# Reshaping a nanobody's interface with pyrophosphatase PpaX

The target is pyrophosphatase PpaX from Bacillota, or possibly one domain of it: MQLKGFIFDLDGTLLNTLPVCYTGFRKVLLKFLGREYSDQEIAALFGPSEEGVFKKVLPDRWEEGLQSYLEEYDQAHAEFAEPFPGIEDALELLLQRGIKLAIVSGKGPGSMSISLRHSGLSRYFELVITGSEQGADKPKHIKEILHAWDFSPLEVAYIGDTAYDIIAAKNVGTFSVGAVWANTAQIQRVIDLKPSICFTNVDSFRQWIEQLR

The starting binder is a nanobody: QVQLQESGGGLVQAGGSLRLSCAASGRTSDINAMGWYRQAPGKEREFVATIIWGVMTYYADSVKGRFTISRDNAKNTVYLQMNSLKPEDTAVYYCAASNIAMLGGPQRASAYSYWGQGTQVTVSS

Here is the predicted structure of the unmutated complex.
Amino acid sequence: MQLKGFIFDLDGTLLNTLPVCYTGFRKVLLKFLGREYSDQEIAALFGPSEEGVFKKVLPDRWEEGLQSYLEEYDQAHAEFAEPFPGIEDALELLLQRGIKLAIVSGKGPGSMSISLRHSGLSRYFELVITGSEQGADKPKHIKEILHAWDFSPLEVAYIGDTAYDIIAAKNVGTFSVGAVWANTAQIQRVIDLKPSICFTNVDSFRQWIEQLR
Amino acid sequence: QVQLQESGGGLVQAGGSLRLSCAASGRTSDINAMGWYRQAPGKEREFVATIIWGVMTYYADSVKGRFTISRDNAKNTVYLQMNSLKPEDTAVYYCAASNIAMLGGPQRASAYSYWGQGTQVTVSS
Repeated sequence: MQLKGFIFDLDGTLLNTLPVCYTGFRKVLLKFLGREYSDQEIAALFGPSEEGVFKKVLPDRWEEGLQSYLEEYDQAHAEFAEPFPGIEDALELLLQRGIKLAIVSGKGPGSMSISLRHSGLSRYFELVITGSEQGADKPKHIKEILHAWDFSPLEVAYIGDTAYDIIAAKNVGTFSVGAVWANTAQIQRVIDLKPSICFTNVDSFRQWIEQLR
Repeated sequence: QVQLQESGGGLVQAGGSLRLSCAASGRTSDINAMGWYRQAPGKEREFVATIIWGVMTYYADSVKGRFTISRDNAKNTVYLQMNSLKPEDTAVYYCAASNIAMLGGPQRASAYSYWGQGTQVTVSS
């Protein structure tokens, strides 16, 4: 197998930022709607970008809601600035092998910009696609990366921490990697989808990269 | 889909200034980058400037310090302020938009999916 490109999800894969996302939504929804949302209720809003979420739940004030969210996200992100331990070593190893790197995420442009500034990850990734207000649409976005690279799906790995990531990778026909090393990962859910390979820690992922040709 | 409309081109003397505008319409929610390319007669289209998510900017070396790209908040309009213009800046200027943000390095035209019709900028001595 000759993998030429790696496409990564961000939250829960590269950065431990899912808790930051939950906290941000919870605070903003409490402020604007006067109600404390559970993690399950917040997770049910996921799919579209943050802009899409606020247009749905705060249609008359979505710009204010989004701005407040981004402020909370920026402030809280400082405590989660570092990528998961070992991720930068893995990314450097991929680049040393001439493998191209991209991010495909459901997060919106504002929060993506904040995360890249805090983490310094922009130095590793040449291409990034964010989510939109209409949905994550990861199969479409993965295909857009394939087209920009002029690679077939068989030459590319998609790395993510959720069932949705595995389903998207399989839908496109890319090599599917379960990255279930975050405390937020739904390990059994990902394993049940039978990704091409699955790692419960970053060191095993890095060792697998060392064995690639 | 996405349509791009340039405006603001024209004739200006060397040392002068122009401001180009590009308005995006249609399905703009997926746009991650907007920017400008230019093409002089007989030459290939070359990168000028790009703005990503309204905040990250990249410039060609030939325009750095003289041109500024910016975006109007909450609108899908970008501007190119061109100061200290030189005859070498004479070209058709194209607005471009991409679903893909290219971070660092050369800004490849092949990653841009949407293009405007172009606006002529002529800088006379």

Residues are numbered sequentially along each chain, not by an antibody scheme. All structures and binding effects here are computed rather than measured, and they may be mistaken.

The site centres on a target strand, L127 to I129. The nanobody's CDR3 loop lies alongside it, with binder A101 and L103 making backbone hydrogen bonds to the backbone of target V128 and E126. Binder I100, M102 and L103 add nonpolar contact, while binder N99 hydrogen-bonds to target E144 and binder R108 forms a salt bridge with target E126.

From CDR2, W53 covers a patch formed by target P109, M112, S113, L116, V128 and T130. In CDR1, S29 rests against target E133, D30 engages target S132 and K140, and N32 hydrogen-bonds to target T130. Each trial modifies the best design so far and is compared with it, and only improvements are carried forward.

## The central strand and its flanks

Trial 1 makes the replacement L103Y in CDR3, which is predicted to be very harmful. The leucine sits against target S122 and V128 while its backbone bonds to target E126. With tyrosine, the model cannot place the binder reliably, so there are no new contacts to inspect. One inference is that a large, rigid ring does not suit a position held so close to the target.

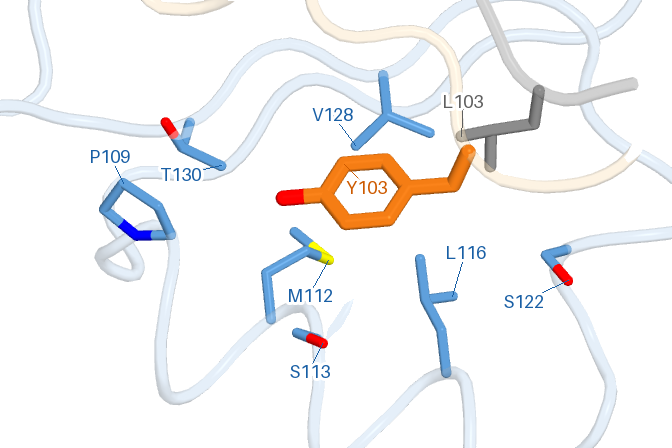
L103Y is shown with the old side chain in gray, the new one in orange and target residues, including L116, S122 and V128, in blue. The close-ups each come from a single predicted structure, whose polar contacts are dashed; the text counts only contacts that most of the models share.

Trial 2 tries S29R in CDR1, and by the model the nanobody is less likely to bind. Serine rests against target E133, whereas arginine only grazes target E133 and Q134, and binder N32 loses its packing against target T130. No salt bridge appears: putting a positive charge near a glutamate does not ensure that they pair.

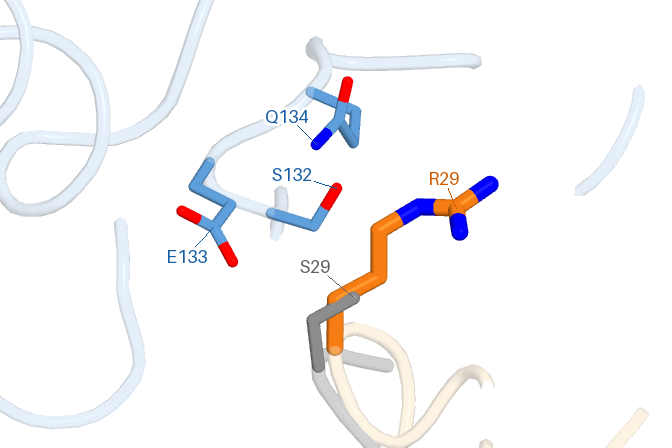
S29R is shown beside target S132, E133 and Q134.

In trial 3, M102W and R108Y together in CDR3 are predicted to be very harmful. Beforehand, the methionine lies against target L127 and the arginine pairs with target E126. Afterwards, the model finds no dependable arrangement of the complex. Added bulk or lost charge could be responsible, and the effects of the two replacements cannot be separated.

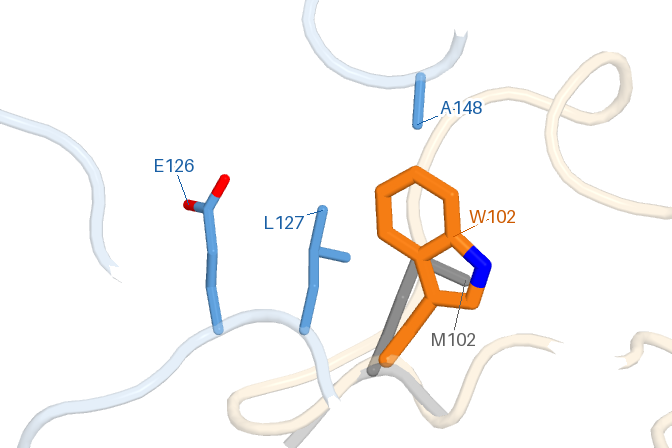
M102W is shown with target E126, L127 and A148.

With N32Q in CDR1, trial 4 yields a design that the model finds more likely to bind. Asparagine touches and hydrogen-bonds to target T130. Glutamine keeps a hydrogen bond there, also bonds to that residue's backbone, and lies against target I129. Its extra methylene probably positions the amide better while adding nonpolar contact. Although binder N99 loses its bond to target E144, Q32 is carried forward.

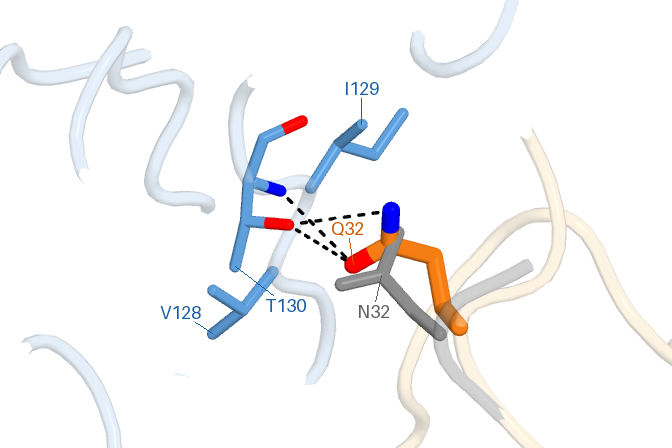
N32Q is shown against target V128, I129 and T130.

Trial 5, L103I, is predicted to be harmless but no improvement. Isoleucine preserves the contacts with target S122 and V128 and the backbone bond to target E126, and it also reaches target F125. The position seems to accept another aliphatic side chain of the same size, but the added contact brings no evident gain, so leucine stays.

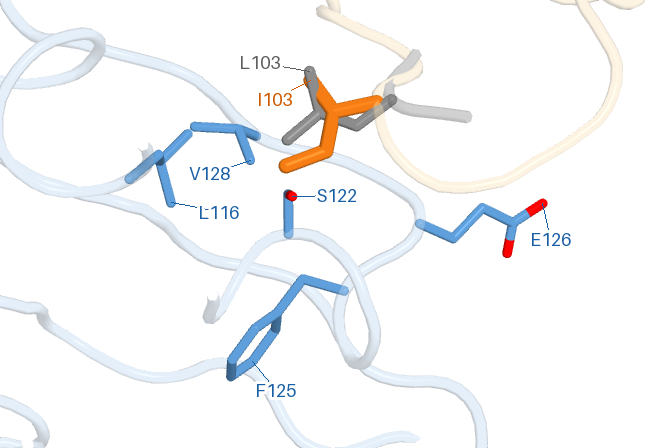
L103I is shown among target L116, S122, F125, E126 and V128.

## The helices beside the strand

Trial 6 introduces G104R in CDR3, a replacement predicted to be helpful. Glycine has no lasting contact with the target. Arginine stretches across target L95, R123, Y124, F125 and E126 and hydrogen-bonds to the backbone of target R123. The likely benefit is that its long stem covers unused surface while its tip donates a bond to a backbone carbonyl. R104 joins Q32 in the best design so far.

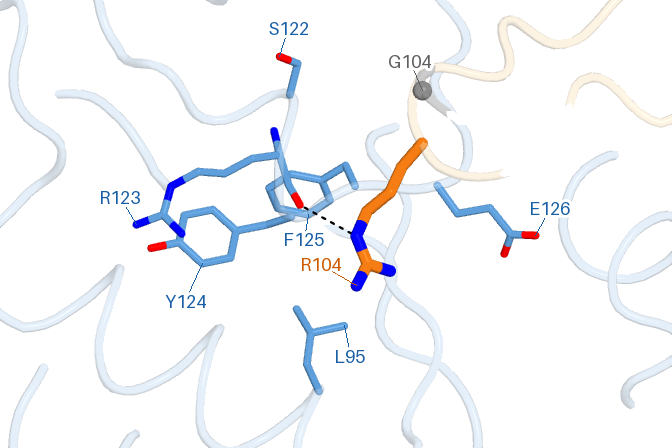
G104R is shown with target L95 and the stretch from S122 to E126.

After W53F in CDR2, in trial 7, the model rates binding as less likely. Phenylalanine still meets target P109, M112, S113, V128 and T130, but it no longer reaches target L116. This broad, largely nonpolar patch appears better covered by tryptophan's double ring, which is retained.

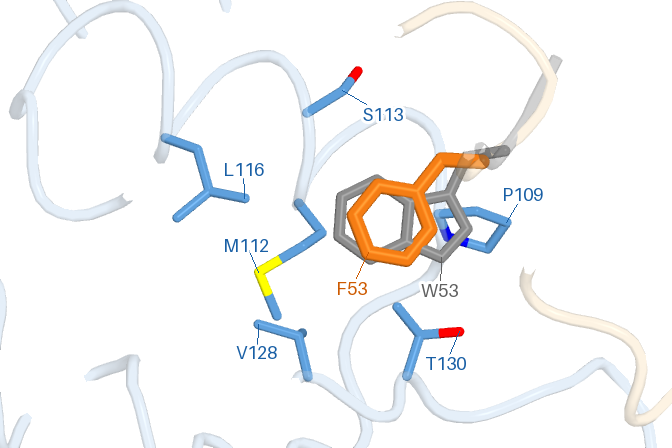
W53F is shown with target P109, M112, S113, L116, V128 and T130.

## The CDR3 rim near target E126

Trial 8 pairs M102Y with R108P, and the predicted effect is neutral. In the best design so far, M102 only brushes target E126 and L127, and tyrosine settles more fully against L127. Proline gives up the salt bridge to target E126, while binder R104 loses contact with target Y124 and F125. Gains and losses may cancel, or both may be small. Neither replacement is kept from this trial.

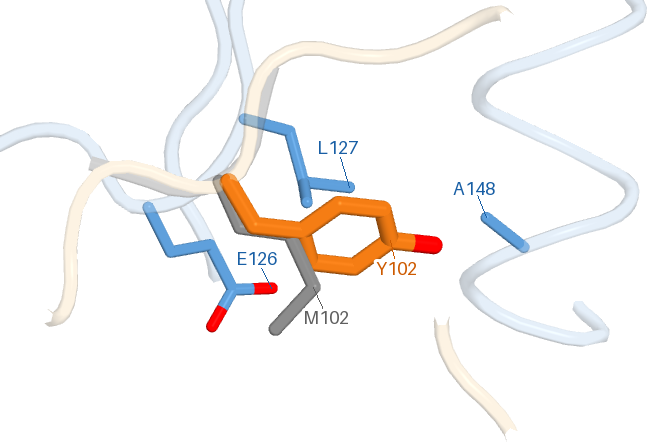
M102Y is shown next to target E126, L127 and A148.

G105Y, in trial 9, is predicted to be harmful. Neither glycine nor tyrosine holds a contact with the target here, yet binder R104 loses target Y124 and binder R108 loses its salt bridge to target E126. Glycine permits backbone shapes that other residues resist, so it may help the loop position its neighbours. It stays.

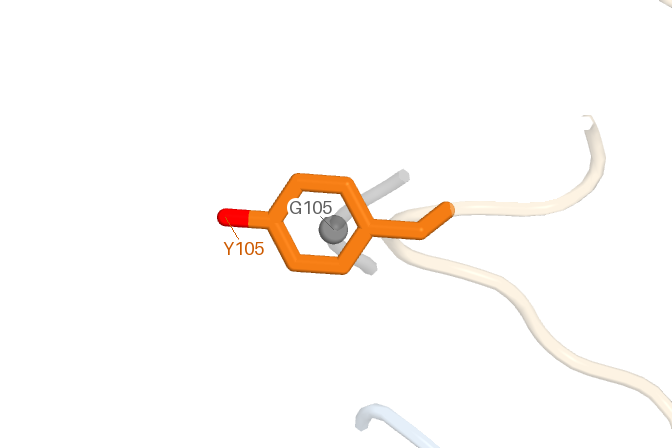
G105Y is shown with no target residue close enough to draw.

Trial 10 tests Q107R, which leaves the nanobody about as likely to bind, by the model. Neither side chain engages the target steadily, and glutamine is kept. The salt bridge between binder R108 and target E126 disappears here too, without apparent cost, which suggests that the bridge is dispensable in at least some settings.

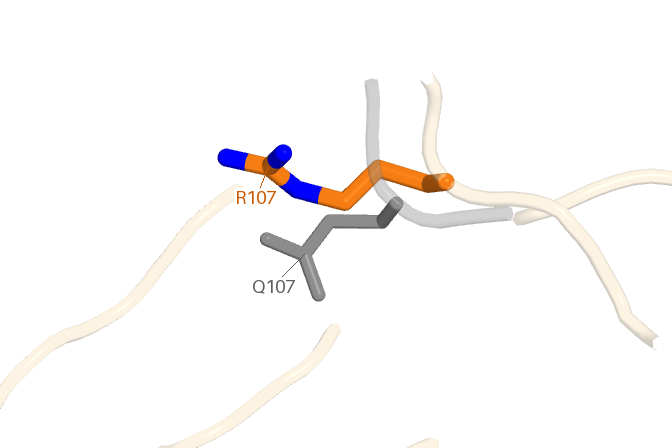
Q107R is shown without target residues, as none lies near enough.

## Either end of the central strand

In trial 11, Q32H in CDR1 is predicted to be very harmful. Like glutamine, histidine lies against target I129 and hydrogen-bonds to target T130, including its backbone. The contacts therefore do not explain the drop. A rigid ring might make the same bonds with poorer geometry than a flexible amide, but that is conjecture.

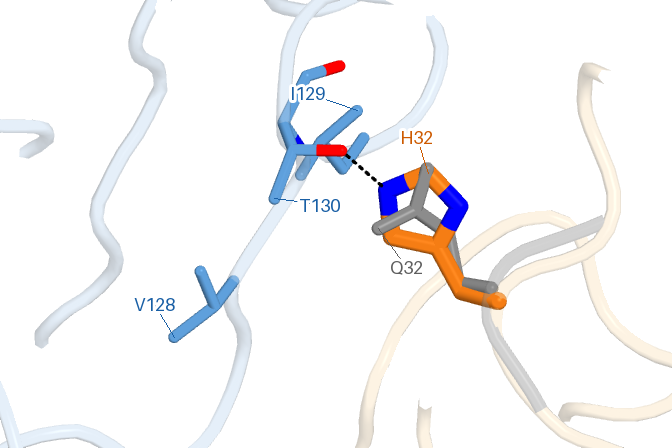
Q32H is shown beside target V128, I129 and T130.

Trial 12 makes R108N in CDR3, and the model judges the design less likely to bind. Arginine pairs with target E126, whereas the short, neutral asparagine finds no lasting partner. The lost salt bridge is a tempting explanation, but trials 8 and 10 also lose it with no net penalty. Other replacements may compensate in those trials, or asparagine may affect the loop in some other way. R108 stays.

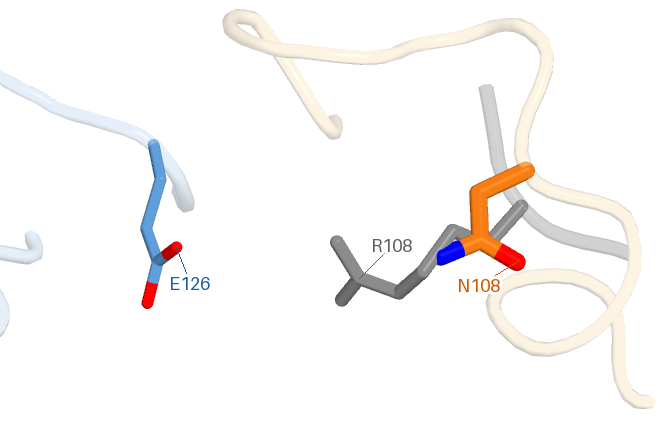
R108N is shown with target E126.

Trial 13 combines M102Y with S113N, both in the binder's CDR3, and the pair is predicted to be helpful. Tyrosine again turns methionine's glancing touch into fuller contact with target L127, a nonpolar surface suited to a ring. Binder position 113 has no persistent target contact before or after. Meanwhile, binder R104 loses target Y124 and F125, and binder R108 loses its salt bridge. The tyrosine offers the visible explanation, but neither replacement is tested alone, so the credit belongs to the pair. Both are carried forward with Q32 and R104.

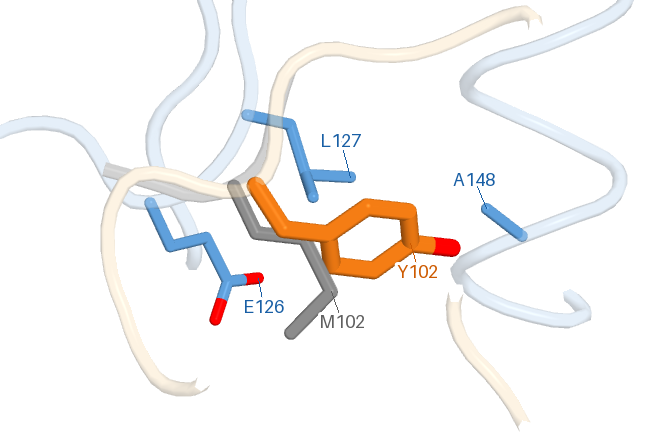
M102Y is shown near target E126, L127 and A148.

Q32N, in trial 14, makes the nanobody far less likely to bind, by the model. Asparagine keeps the hydrogen bonds to target T130 and its backbone, but leans on T130 instead of target I129. Elsewhere, binder I100 loses target I145, and binder S29 picks up target E133. Read with trials 4 and 11, this suggests that hydrogen bonding alone is insufficient and that glutamine's length and shape matter.

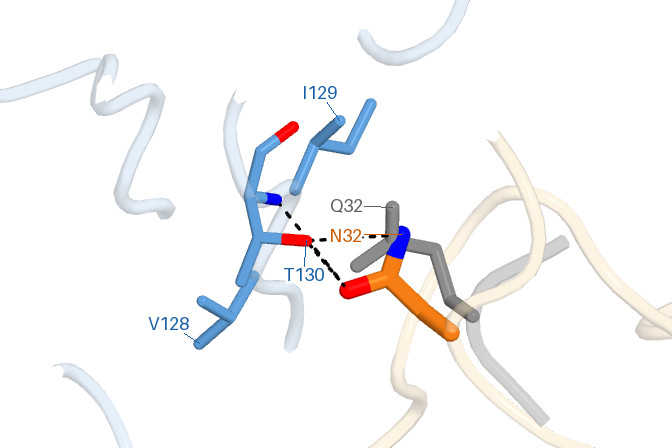
Q32N is shown with target V128, I129 and T130.

## CDR3 along target S122 to V128

Trial 15 makes R104L and N113S in the binder, a combination predicted to be harmful. Arginine contacts target R123 and E126 and bonds to the R123 backbone. Leucine touches target F125 and E126, but its side chain cannot hydrogen-bond. Binder position 113 still has no regular partner, and binder I100 loses target I145. The missing backbone bond is a plausible cause, consistent with trial 6, although the return to serine may contribute.

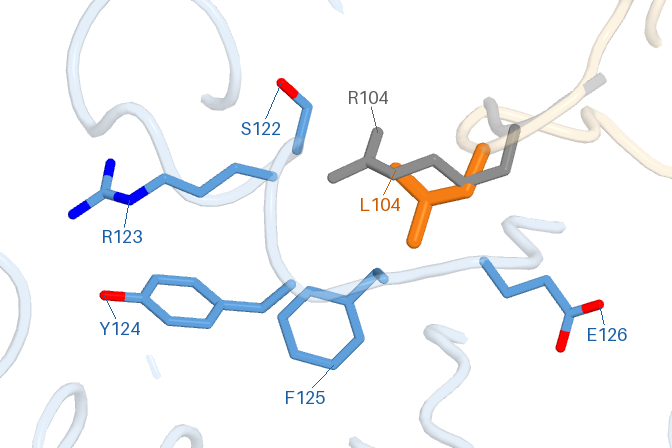
R104L is shown along target S122 through E126.

For L103F, in trial 16, the predicted effect is very harmful. Phenylalanine keeps leucine's contacts with target S122 and V128 and the backbone bond to target E126, and it adds target L116, so no lost contact explains the result. Both aromatic replacements at this position fare badly while isoleucine is tolerated, which points to a limit on size or shape.

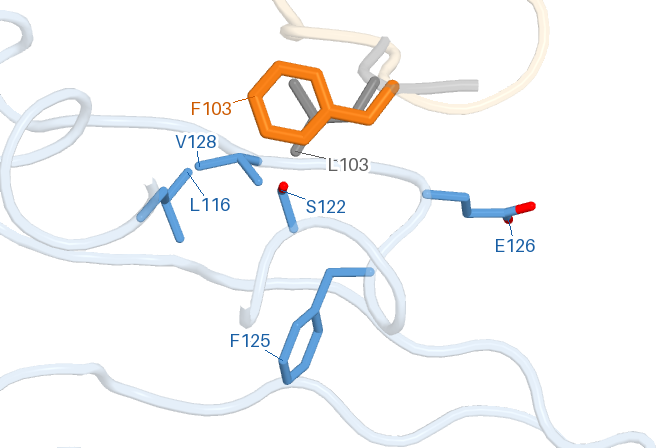
L103F is shown among target L116, S122, F125, E126 and V128.

Trial 17 tries Y102L, and the model makes this design much less likely to bind. Tyrosine lies against target L127, while leucine touches both that residue and target E126. These contacts do not account for so large a change. Being nonpolar is apparently not enough here, and a short, branched side chain may cover the surface less well.

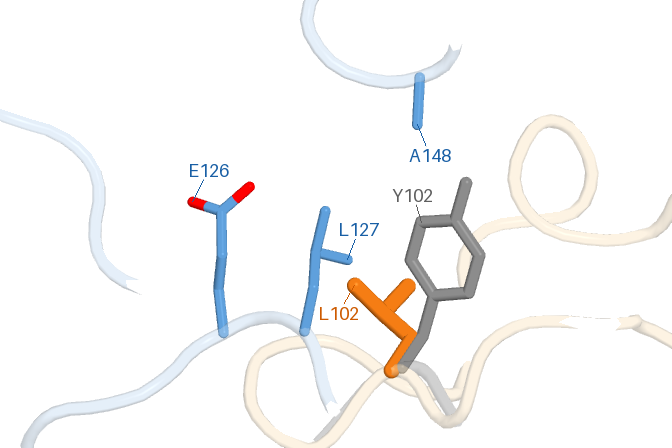
Y102L is shown with target E126, L127 and A148.

In trial 18, Y102R with Q107R is predicted to be harmless, with no clear gain. Binder R102 keeps the contact with target L127 and adds a salt bridge to target E126. Binder position 107 still makes no lasting contact, and binder R104 regains target F125. Arginine's long stem and charge may together substitute for the ring, although it is tested only in this pair. The best design so far is unchanged.

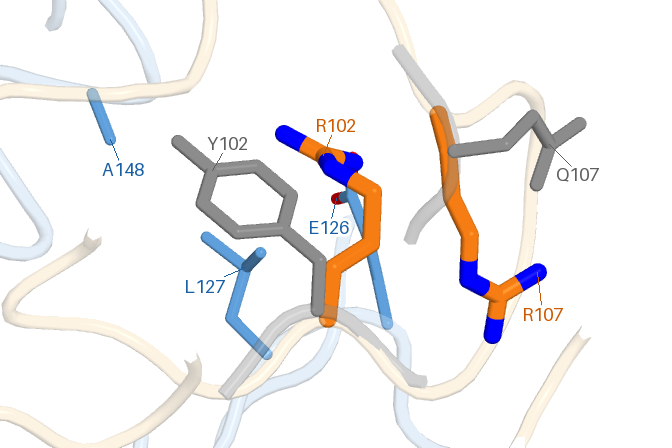
Y102R and Q107R are shown with target E126, L127 and A148.

## The interface as a whole

The best design overall comes from trial 13 and carries N32Q, M102Y, G104R and S113N. By the model, it is far more likely to bind than the starting nanobody, and its interface is predicted with confidence.

Its sequence is: QVQLQESGGGLVQAGGSLRLSCAASGRTSDIQAMGWYRQAPGKEREFVATIIWGVMTYYADSVKGRFTISRDNAKNTVYLQMNSLKPEDTAVYYCAASNIAYLRGPQRASAYNYWGQGTQVTVSS

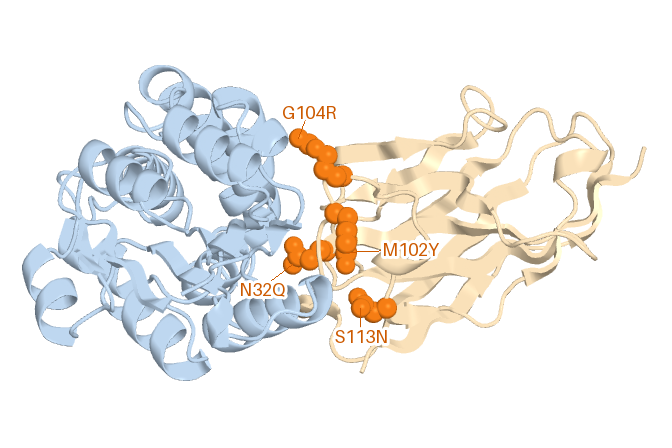
The final complex is shown with the target in pale blue, the binder in pale orange and the side chains that differ from the start as orange spheres.

The predictions favor a binder whose CDR3 pairs backbone to backbone with target E126 and V128, with nonpolar side chains alongside. Binder I100 lies against target L127, I129 and I145, binder A101 against target V128, and binder D30 pairs with target K140. None of these is varied, so their importance is inferred from structure alone. Binder R27, whose positive charge sits close to that of target K140, is also untested.

Among the tested binder positions, the predictions favor glutamine at 32, to reach target I129 and bond to T130, and tryptophan at 53, to span the patch that includes target L116. Position 103 does best with leucine or isoleucine, and 104 with arginine, which can bond to the backbone of target R123. At 102, tyrosine suits target L127, with arginine a possible alternative. Binder N113 accompanies that tyrosine, but its own contribution is unresolved.

The predictions argue against aromatic rings at binder position 103, asparagine or histidine at 32, phenylalanine at 53, leucine at 102 and arginine at 29. They also disfavor tyrosine at 105 and asparagine at 108, even though neither G105 nor R108 holds a steady target contact in the final design. On this surface, a side chain's size and shape appear to matter more than how many target residues it touches.